Target, a restriction endonuclease (possibly one domain of it): MILKDKYEIPKDLFDEAYDYANKSKRYTSNRHDFHKGGLSNKRQKMFEGKLGEKAVKMFFNDNNINYKEDSTNFDERDDYDFLLENNTISLKIDVKTRTEDFHIRTLEMVEQAKSHPKDIFISVRLYRETNTVELLGWFTFKDMIEKNQIENLGYLDNYVMYDSDLRPMEDFEKILTKFKSTS
Starting nanobody: QVQLVETGGGLVQAGGSLRLSCAASGRTSSIDSMAWFRQAPGTEREFVALILKQGIADYADSVKGRFVISRDNDKNMAYLQMNSLKSEDTAIYYCGARVDSEFPLPTKAAQYDYWGQGTQVTVSS

Predicted structure:
Amino acid sequence: MILKDKYEIPKDLFDEAYDYANKSKRYTSNRHDFHKGGLSNKRQKMFEGKLGEKAVKMFFNDNNINYKEDSTNFDERDDYDFLLENNTISLKIDVKTRTEDFHIRTLEMVEQAKSHPKDIFISVRLYRETNTVELLGWFTFKDMIEKNQIENLGYLDNYVMYDSDLRPMEDFEKILTKFKSTS
Amino acid sequence: QVQLVETGGGLVQAGGSLRLSCAASGRTSSIDSMAWFRQAPGTEREFVALILKQGIADYADSVKGRFVISRDNDKNMAYLQMNSLKSEDTAIYYCGARVDSEFPLPTKAAQYDYWGQGTQVTVSS
């Protein structure tokens, strides 16, 4: 398994993420961030989330993984960020993006988990100054539910997974091998 | 180690409702997810809905907003409330269970360890 310490986001993927956030003017579902909120901040959070997704895309490409990306238009609720699928299994994956030194935990809104459940969450950290992303670790829906750490972070309940709750990215190899491209 | 029995199938008019039940017995504490699949003649088993022991559910797009899956862990039961039934809902409905799974949200039939015998649902126009 190829895993880089940090993923430098290339210009073409950076521009794609920027264009996505710049064109999206609707309310974003990115309510999980502990951030001083305002209308100007919503586009920045969408952009940062997309940069996190681009890093995971680079990781999958480096490992020759067959995946589908969410093709929903800018206004629609995402069903998944990535889908790993073969004839016998399918796994819906979300990427949870955090900024450097901003957050020590990964959040999933309880109502989002109920309405759009995912199999796997990949926690990543964006370093804004260098546009680099670190893959911190991962957890399953089952890990989150069984841990059952729920916090009300203002007005919404969230499942919380701390850095110590994450599975190391090295253990993700067992997932990747099920979906490798075979030409 | 797990036995599943479906009940509640039958004939119903289009636009009508029907409730299916699935009774689990045996090593039921190992069940992570229960699901309904359906199979029309000449087709493969199609995912309909799944539910976890925590009550979190997922649905196939074709049934969202019409079908509701529920689970009673104390009685080891899963239920499928089918509303606004259409002729294309006609199929044999199978209850499936997945045990001891790292990924309890499976939408492929091959991911389920145990199956019931099925119950026929027929929707007349």
């Amino acid at each position: 398994m190829i895993l880089k310490d940090k993923y430098e986001i290339p210009k073409d993927l950076f521009d794609e993420a920027y264009d996505y956030a710049n064109k999206s003017k609707r309310y974003t579902s990115n309510r999980h961030d502990f951030h001083k909120g305002g209308l100007s901040n919503k586009r920045q959070k969408m952009f940062e989330g997309k940069l996190g997704e681009k890093a995971v895309k680079m990781f999958f490409n480096d490992n020759n993984i067959n995946y589908k990306e969410d093709s929903t238009n800018f206004d629609e609720r995402d069903d998944y960020d990535f889908l790993l699928e073969n004839n016998t299994i399918s796994l819906k994956i979300d990427v949870k993006t955090r900024t450097e030194d901003f957050h020590i935990r990964t959040l999933e809104m309880v109502e989002q988990a109920k309405s759009h459940p995912k199999d796997i969450f990949i926690s990543v950290r964006l370093y804004r100054e260098t546009n680099t992303v670190e893959l911190l670790g991962w957890f399953t829906f089952k890990d989150m539910i069984e841990k059952n750490q729920i916090e009300n972070l203002g007005y919404l309940d969230n499942y919380v997974m701390y850095d110590s709750d994450l599975r190391p990215m090295e253990d993700f190899e067992k997932i990747l091998t099920k979906f490798k491209s075979t030409s | 180690q797990v036995q599943l029995v479906e009940t509640g199938g039958g004939l119903v008019q289009a636009g009508g409702s029907l409730r299916l039940s699935c009774a689990a017995s045996g090593r039921t504490s190992s069940i992570d997810s229960m699901a309904w699949f359906r199979q029309a003649p000449g087709t493969e088993r199609e995912f309909v809905a799944l539910i976890l022991k925590q009550g979190i559910a997922d649905y196939a797009d074709s049934v969202k907003g019409r079908f509701v899956i529920s689970r009673d862990n104390d009685k080891n039961m899963a239920y499928l409330q089918m509303n606004s039934l259409k002729s294309e809902d006609t199929a044999i409905y199978y209850c499936g269970a997945r045990v001891d799974s790292e990924f309890p949200l499976p939408t492929k039939a091959a991911q389920y360890d145990y199956w019931g015998q099925g119950t026929q649902v027929t929707v007349s126009s």

Look at the site first. On the target, L91, I120, T140 and I175 form a largely greasy patch. Beside it lie F141 and I145 on a helix, the loop P117-K118-D119, and the strand residues E85, I89 and S90. Positive charges, K92, K142 and R167, are scattered among them.

The starting binder meets this surface with three loops. In CDR1, D32 pairs with K142. In CDR2, L52 and I56 cover F141, Q54 rests on I145, and D58 pairs with K92. In CDR3, F103 fills the greasy patch, L105 covers the 117-119 loop, E102 pairs with R167, and K108 pairs with E85.

Every structure and every outcome here is computed: a model judged the changes in binding, and no laboratory has tested them. "The reference" means the best design so far, and each new design is compared with it.

### Design 1: L52T + L105W

Q: Could you describe how the variant with L52T in CDR2 and L105W in CDR3 fares against the target compared with the reference?

A: It is predicted to fare far worse, so the reference stays. L52 lies on the target's F141, and L105 on P117, K118 and D119. The model settles on no clear placement for the variant, so its new contacts can't be read. One plausible reason is that small, polar threonine offers F141 less greasy surface than leucine.

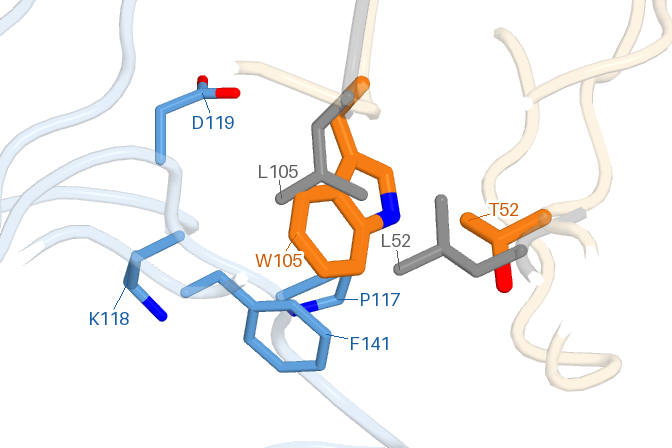
L105W and L52T near the target's P117, K118, D119 and F141, with the old side chains gray, the new ones orange and the target's residues blue. Throughout, dashed lines are the polar contacts of just the one model drawn; the text follows the consensus of the predictions, so the two can differ.

### Design 2: D58E + E102Q

Q: Will D58E in CDR2 plus E102Q in CDR3 let the binder engage the target more strongly?

A: No, about as strongly, by prediction; the reference stays. E58 keeps the salt bridge to the target's K92, though it now sits near D79, a like charge. Q102 gives up the salt bridge to R167 but hydrogen-bonds to R167 and T140. Probably the polar partnerships survive well enough to balance out.

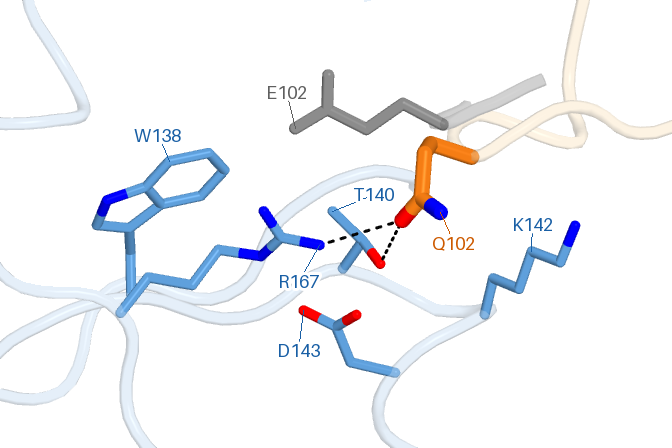
E102Q near the target's T140, K142 and R167.

### Design 3: L105F + A110N

Q: Is the variant with L105F and A110N, both in CDR3, a stronger binder than the reference?

A: No, it is predicted to be weaker, and the reference stays. L105 covers P117, K118 and D119, while A110 touches the target's T88. The variant's pose is too uncertain to show what replaces those contacts. Perhaps the bulkier ring and the larger, polar asparagine fit less easily, but the two mutations can't be separated.

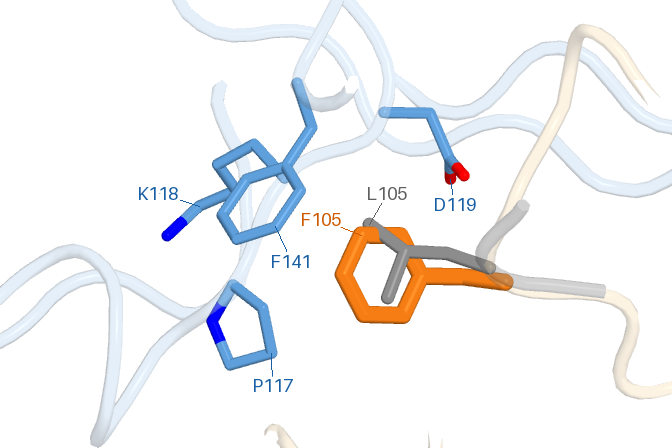
L105F near the target's P117, K118, D119 and F141.

### Design 4: I56D + F103Y

Q: Relative to the reference, is the variant with I56D in CDR2 and F103Y in CDR3 a tighter or a looser binder of the target?

A: Looser, and by a large margin, in the prediction; the reference stays. I56 nestles against K114, P117 and F141, and F103 against L91, I120, T140 and I175. No dependable pose emerges for the variant. A likely problem is the charge that aspartate brings to greasy P117 and F141, even with K114 nearby.

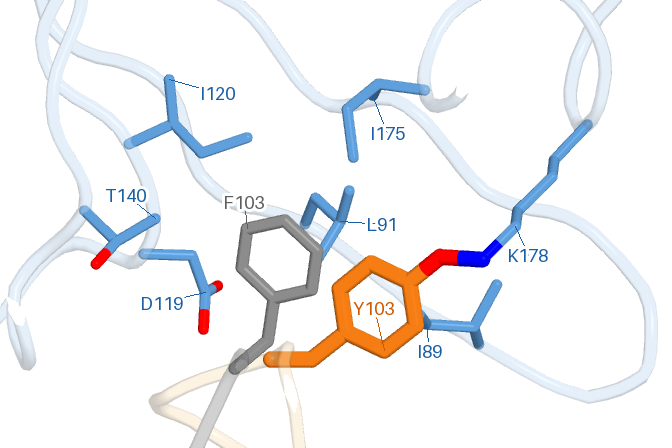
F103Y near the target's L91, I120, T140 and I175.

### Design 5: I56V + F103I

Q: Were the binder to carry I56V and F103I, how would it fare against the target relative to the reference?

A: Likely on par with it, so the reference stays. V56 still covers P117 and F141 but loses K114. I103 keeps only L91 of the four residues F103 touched, and T107 loses its hydrogen bond to S90. Both replacements remain greasy, which may be why the design holds up, though the lost contacts alone would suggest a poorer result.

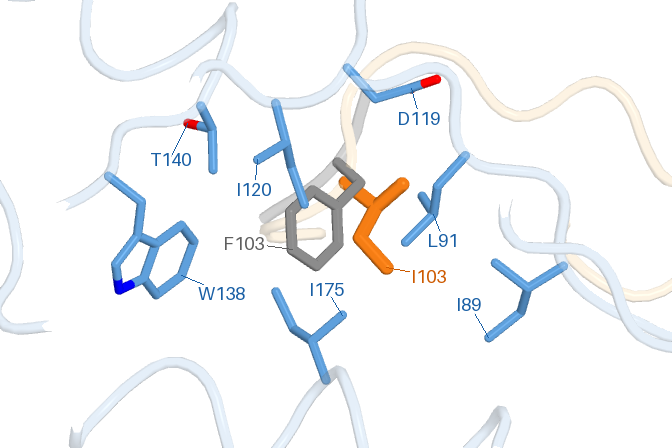
F103I near the target's L91, I120, T140 and I175.

### Design 6: Q54H + L105G

Q: Is the interaction with the target likely to be reinforced by Q54H in CDR2 and L105G in CDR3?

A: No, it is likely to be badly undermined, and the reference stays. Q54 rests on the target's I145, and L105 on the 117-119 loop. The variant's own contacts remain unresolved. Glycine has no side chain with which to cover that loop, a probable part of the loss.

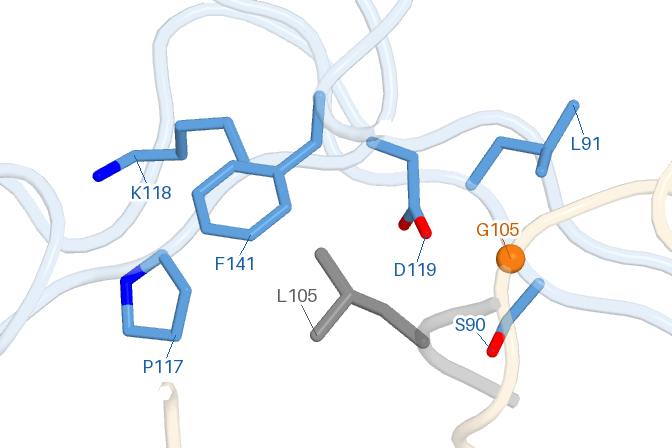
L105G, laid onto the earlier design's pose, near the target's P117, K118, D119 and F141.

### Design 7: D32Q + L105Q

Q: Could you say briefly how the variant with D32Q in CDR1 and L105Q in CDR3 fares compared with the reference?

A: It is predicted to fare worse; the reference stays. D32 makes a salt bridge with the target's K142, and L105 covers P117, K118 and D119. The modelled pose is not firm enough to trace new contacts. Uncharged glutamine can't form that salt bridge, which may contribute.

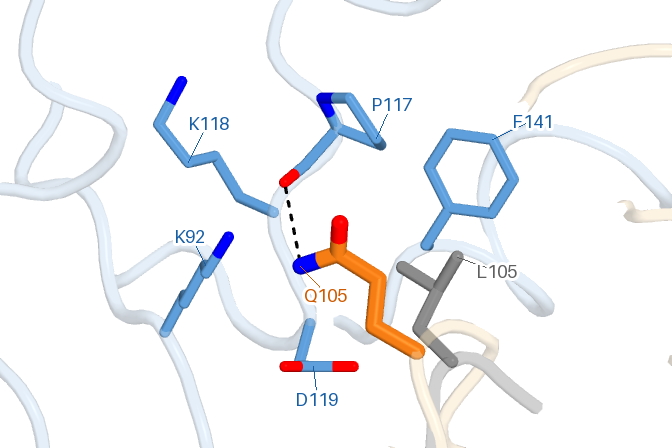
L105Q near the target's P117, K118, D119 and F141.

### Design 8: Q54H + L105S

Q: Will Q54H plus L105S let the binder engage the target more strongly?

A: No, less strongly, according to the prediction, and the reference stays. The contacts at stake are Q54 with I145 and L105 with P117, K118 and D119. What the new side chains do is left open by an unreliable pose. Serine is small and polar, so it probably covers the loop less well than leucine.

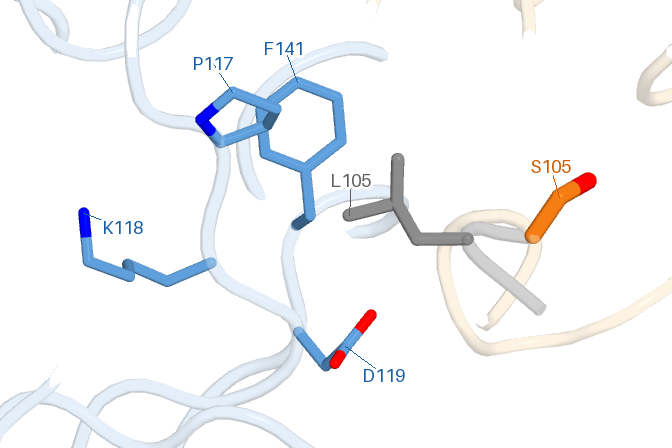
L105S near the target's P117, K118, D119 and F141.

### Design 9: E102N + L105K

Q: Is the variant with E102N and L105K, both in CDR3, a stronger binder than the reference?

A: No, it is predicted to be far weaker; the reference stays. E102 holds the target's R167 by a salt bridge, and L105 covers the 117-119 loop. The variant can't be placed with confidence. N102 has no charge to offer R167, and K105 brings a positive charge toward K118, so electrostatics may be to blame.

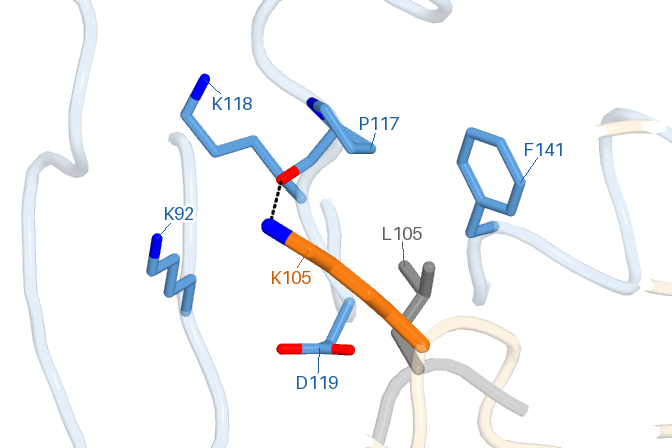
L105K near the target's K92, P117, K118 and D119.

### Design 10: R98G + T107R

Q: Relative to the reference, is the variant with R98G and T107R, both in CDR3, a tighter or a looser binder?

A: Tighter, by a large predicted margin, and it becomes the new reference. R98 had no steady contact with the target, nor does G98. T107 hydrogen-bonded to S90; R107 bonds to S90's backbone, lies along K92 and forms a salt bridge with D119. D100 also gains a salt bridge with K142, while Q54 loses I145 and L105 loses K118. The new charge pairing with D119 plausibly outweighs having K92 close by, but R98G came along too.

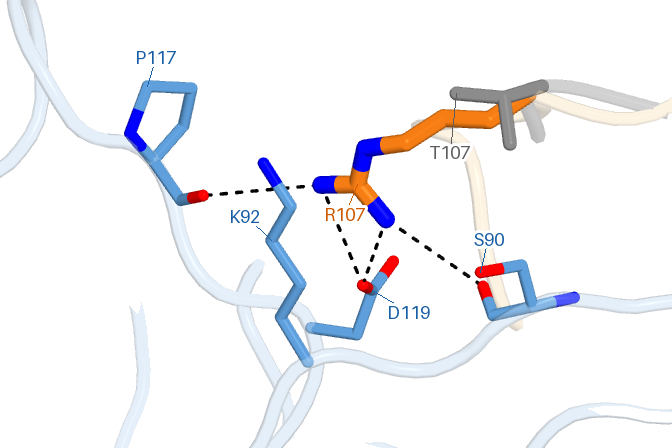
T107R near the target's S90, K92, P117 and D119.

### Design 11: L52Y + A57T

Q: Were the binder to carry L52Y and A57T, both in CDR2, how would it fare relative to the reference?

A: Likely better, and it is carried forward as the new reference. Y52 still covers the target's F141, now ring to ring in kind. Residue 57, which made only slight contact with K114 and P117, gains a hydrogen bond to K114, backbone to backbone. P104 reaches F141, while L105 lets go of D119. Added aromatic surface near F141 may help, though the pair can't be split.

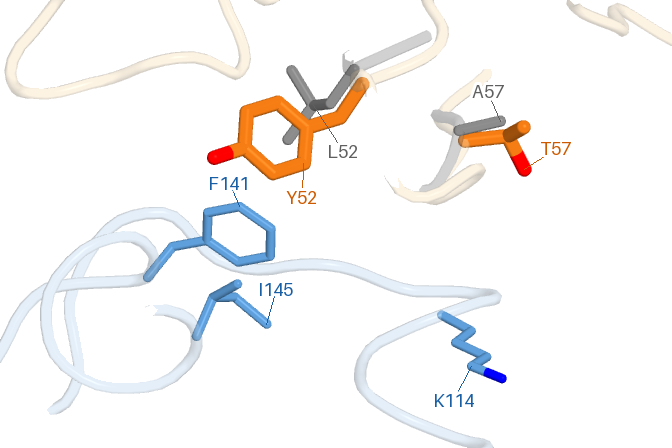
A57T and L52Y near the target's K114, F141 and I145.

### Design 12: D100S + L105Y

Q: Is the interaction likely to be reinforced by D100S and L105Y, both in CDR3?

A: No, it is likely to be severely undermined, and the reference stays. In the reference, D100 pairs with the target's K142, and L105 covers P117 and F141. The variant yields no pose worth interpreting. Serine can't replace the lost negative charge, one likely cost.

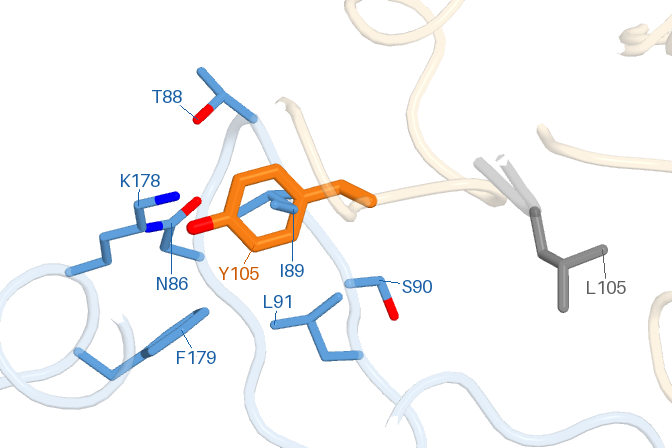
L105Y, laid onto the earlier design's pose, near the target's T88, I89, S90 and L91.

### Design 13: D58S + L105T

Q: How, does the variant with D58S in CDR2 and L105T in CDR3 fare compared with the reference?

A: Far worse, by prediction, so the reference stays. S58 has no steady contact, where D58 paired with K92 and touched P117. T105 touches P117 and D119 and hydrogen-bonds to D119, yet residue 57 loses K114, S101 loses K142 and E102 loses K174. The missing charge at 58 is a reasonable suspect, and the new bonds don't make up the difference.

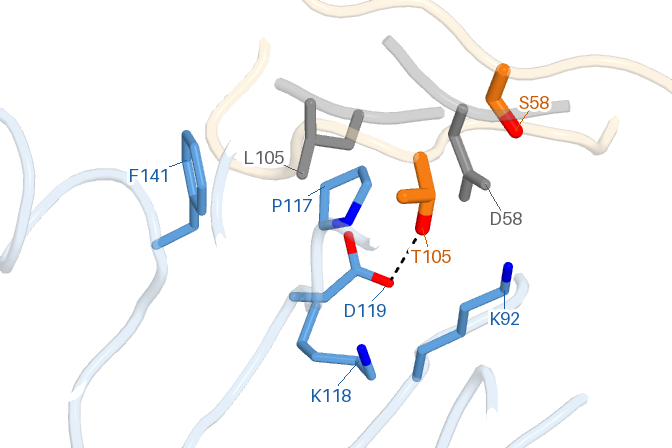
L105T and D58S near the target's K92, P117, D119 and F141.

### Design 14: S101N + F103P

Q: Will S101N plus F103P, both in CDR3, let the binder engage the target more strongly?

A: No, much less strongly, the prediction says; the reference stays. S101's backbone hydrogen-bonds to the target's K142, whereas N101 only grazes it. P103 touches I89 and L91 but gives up I120, T140 and I175. The bonds from residue 57 to K114 and from E102 to K174 go too. Proline is smaller than phenylalanine and has no aromatic ring, so it probably fills the patch poorly.

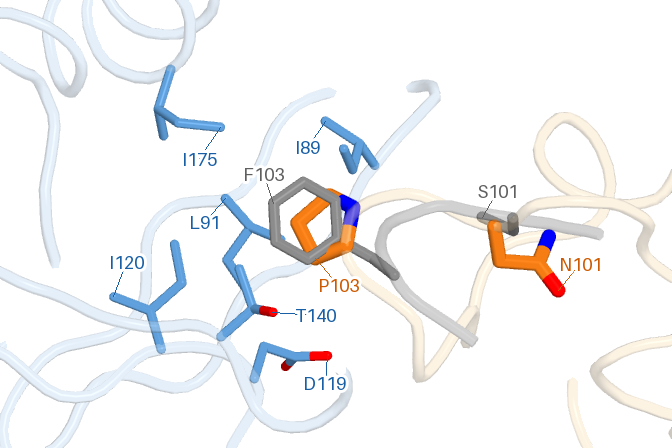
F103P and S101N near the target's L91, I120, T140 and I175.

### Design 15: S101N + P106A

Q: Is the variant with S101N and P106A, both in CDR3, a stronger binder than the reference?

A: Yes, it is predicted to be stronger, and it becomes the new reference. N101 keeps the backbone hydrogen bond to the target's K142, and residue 106 has no steady contact before or after. The one gain is L105 touching D119 again. That is too little to explain the improvement with confidence.

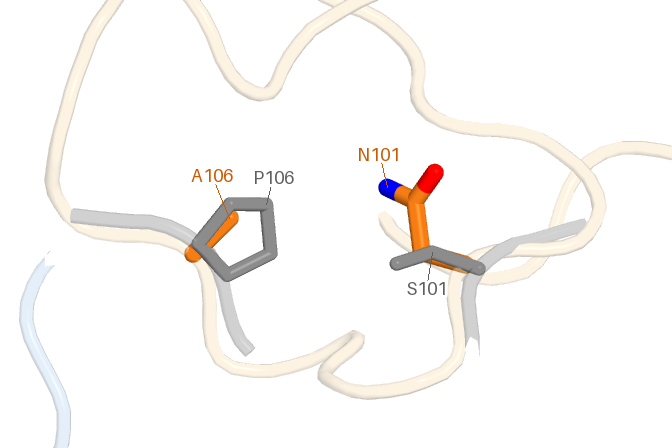
S101N and P106A, with no target residue close enough to be drawn.

### Design 16: Y52P + L105M

Q: Relative to the reference, is the variant with Y52P in CDR2 and L105M in CDR3 a tighter or a looser binder?

A: Looser, by prediction, and the reference stays. P52 hardly reaches the target's F141, and M105 keeps P117 and F141 but drops K118 and D119. D58 loses its salt bridge to K92, and R107 its bond to S90's backbone. New contacts from Q54, P104 and Q111 don't compensate. Proline has no aromatic ring to offer F141, which may matter here.

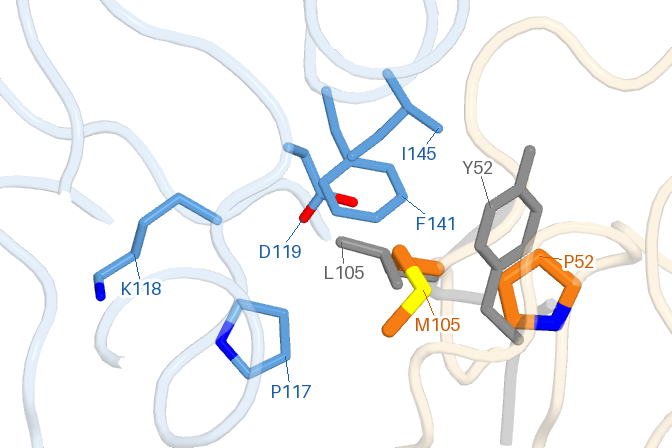
L105M and Y52P near the target's P117, K118, D119 and F141.

### The best design

The best design overall is the one reached with S101N + P106A. It also carries R98G, T107R, L52Y and A57T, and is predicted to bind far better than the start.

Best design: QVQLVETGGGLVQAGGSLRLSCAASGRTSSIDSMAWFRQAPGTEREFVALIYKQGITDYADSVKGRFVISRDNDKNMAYLQMNSLKSEDTAIYYCGAGVDNEFPLARKAAQYDYWGQGTQVTVSS

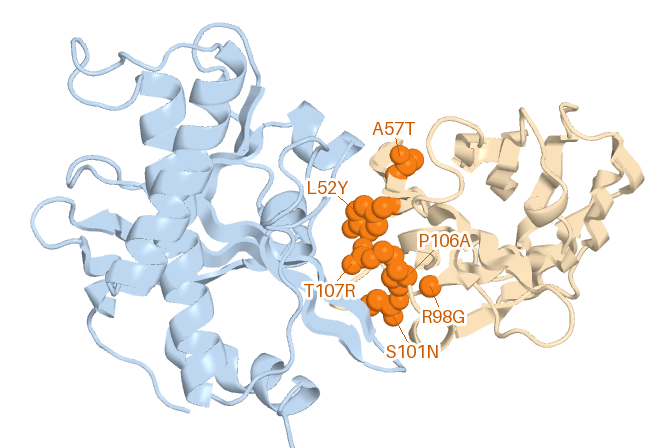
The whole complex, target pale blue and binder pale orange, with the side chains that differ from the start as orange spheres.

### What this target wants from a binder

The predictions favor greasy side chains over the greasy surface. At 103, phenylalanine covers the patch best; isoleucine held even alongside I56V, while the design with proline fell far behind. At 56, isoleucine or valine serves, and aspartate is suspect. At 52, leucine or tyrosine suits F141, whereas threonine and proline appeared only in poorer designs.

Position 105 favors leucine. Aromatic, polar, charged and tiny replacements, and even methionine, all came in weaker designs, but always with a second mutation, so the blame is shared.

Charges should answer the target's own. An acid at 58 suits K92, and aspartate at 32 and 100 suits K142. At 102, glutamate suits R167, and glutamine seems tolerable. Arginine at 107 can reach D119, and lysine at 108 pairs with E85. Avoid removing these charges without a replacement, and avoid adding positive charge beside K118.

Finally, residues 98 and 106 touch nothing steadily, yet changes there appear in improved designs. Their own share remains unknown.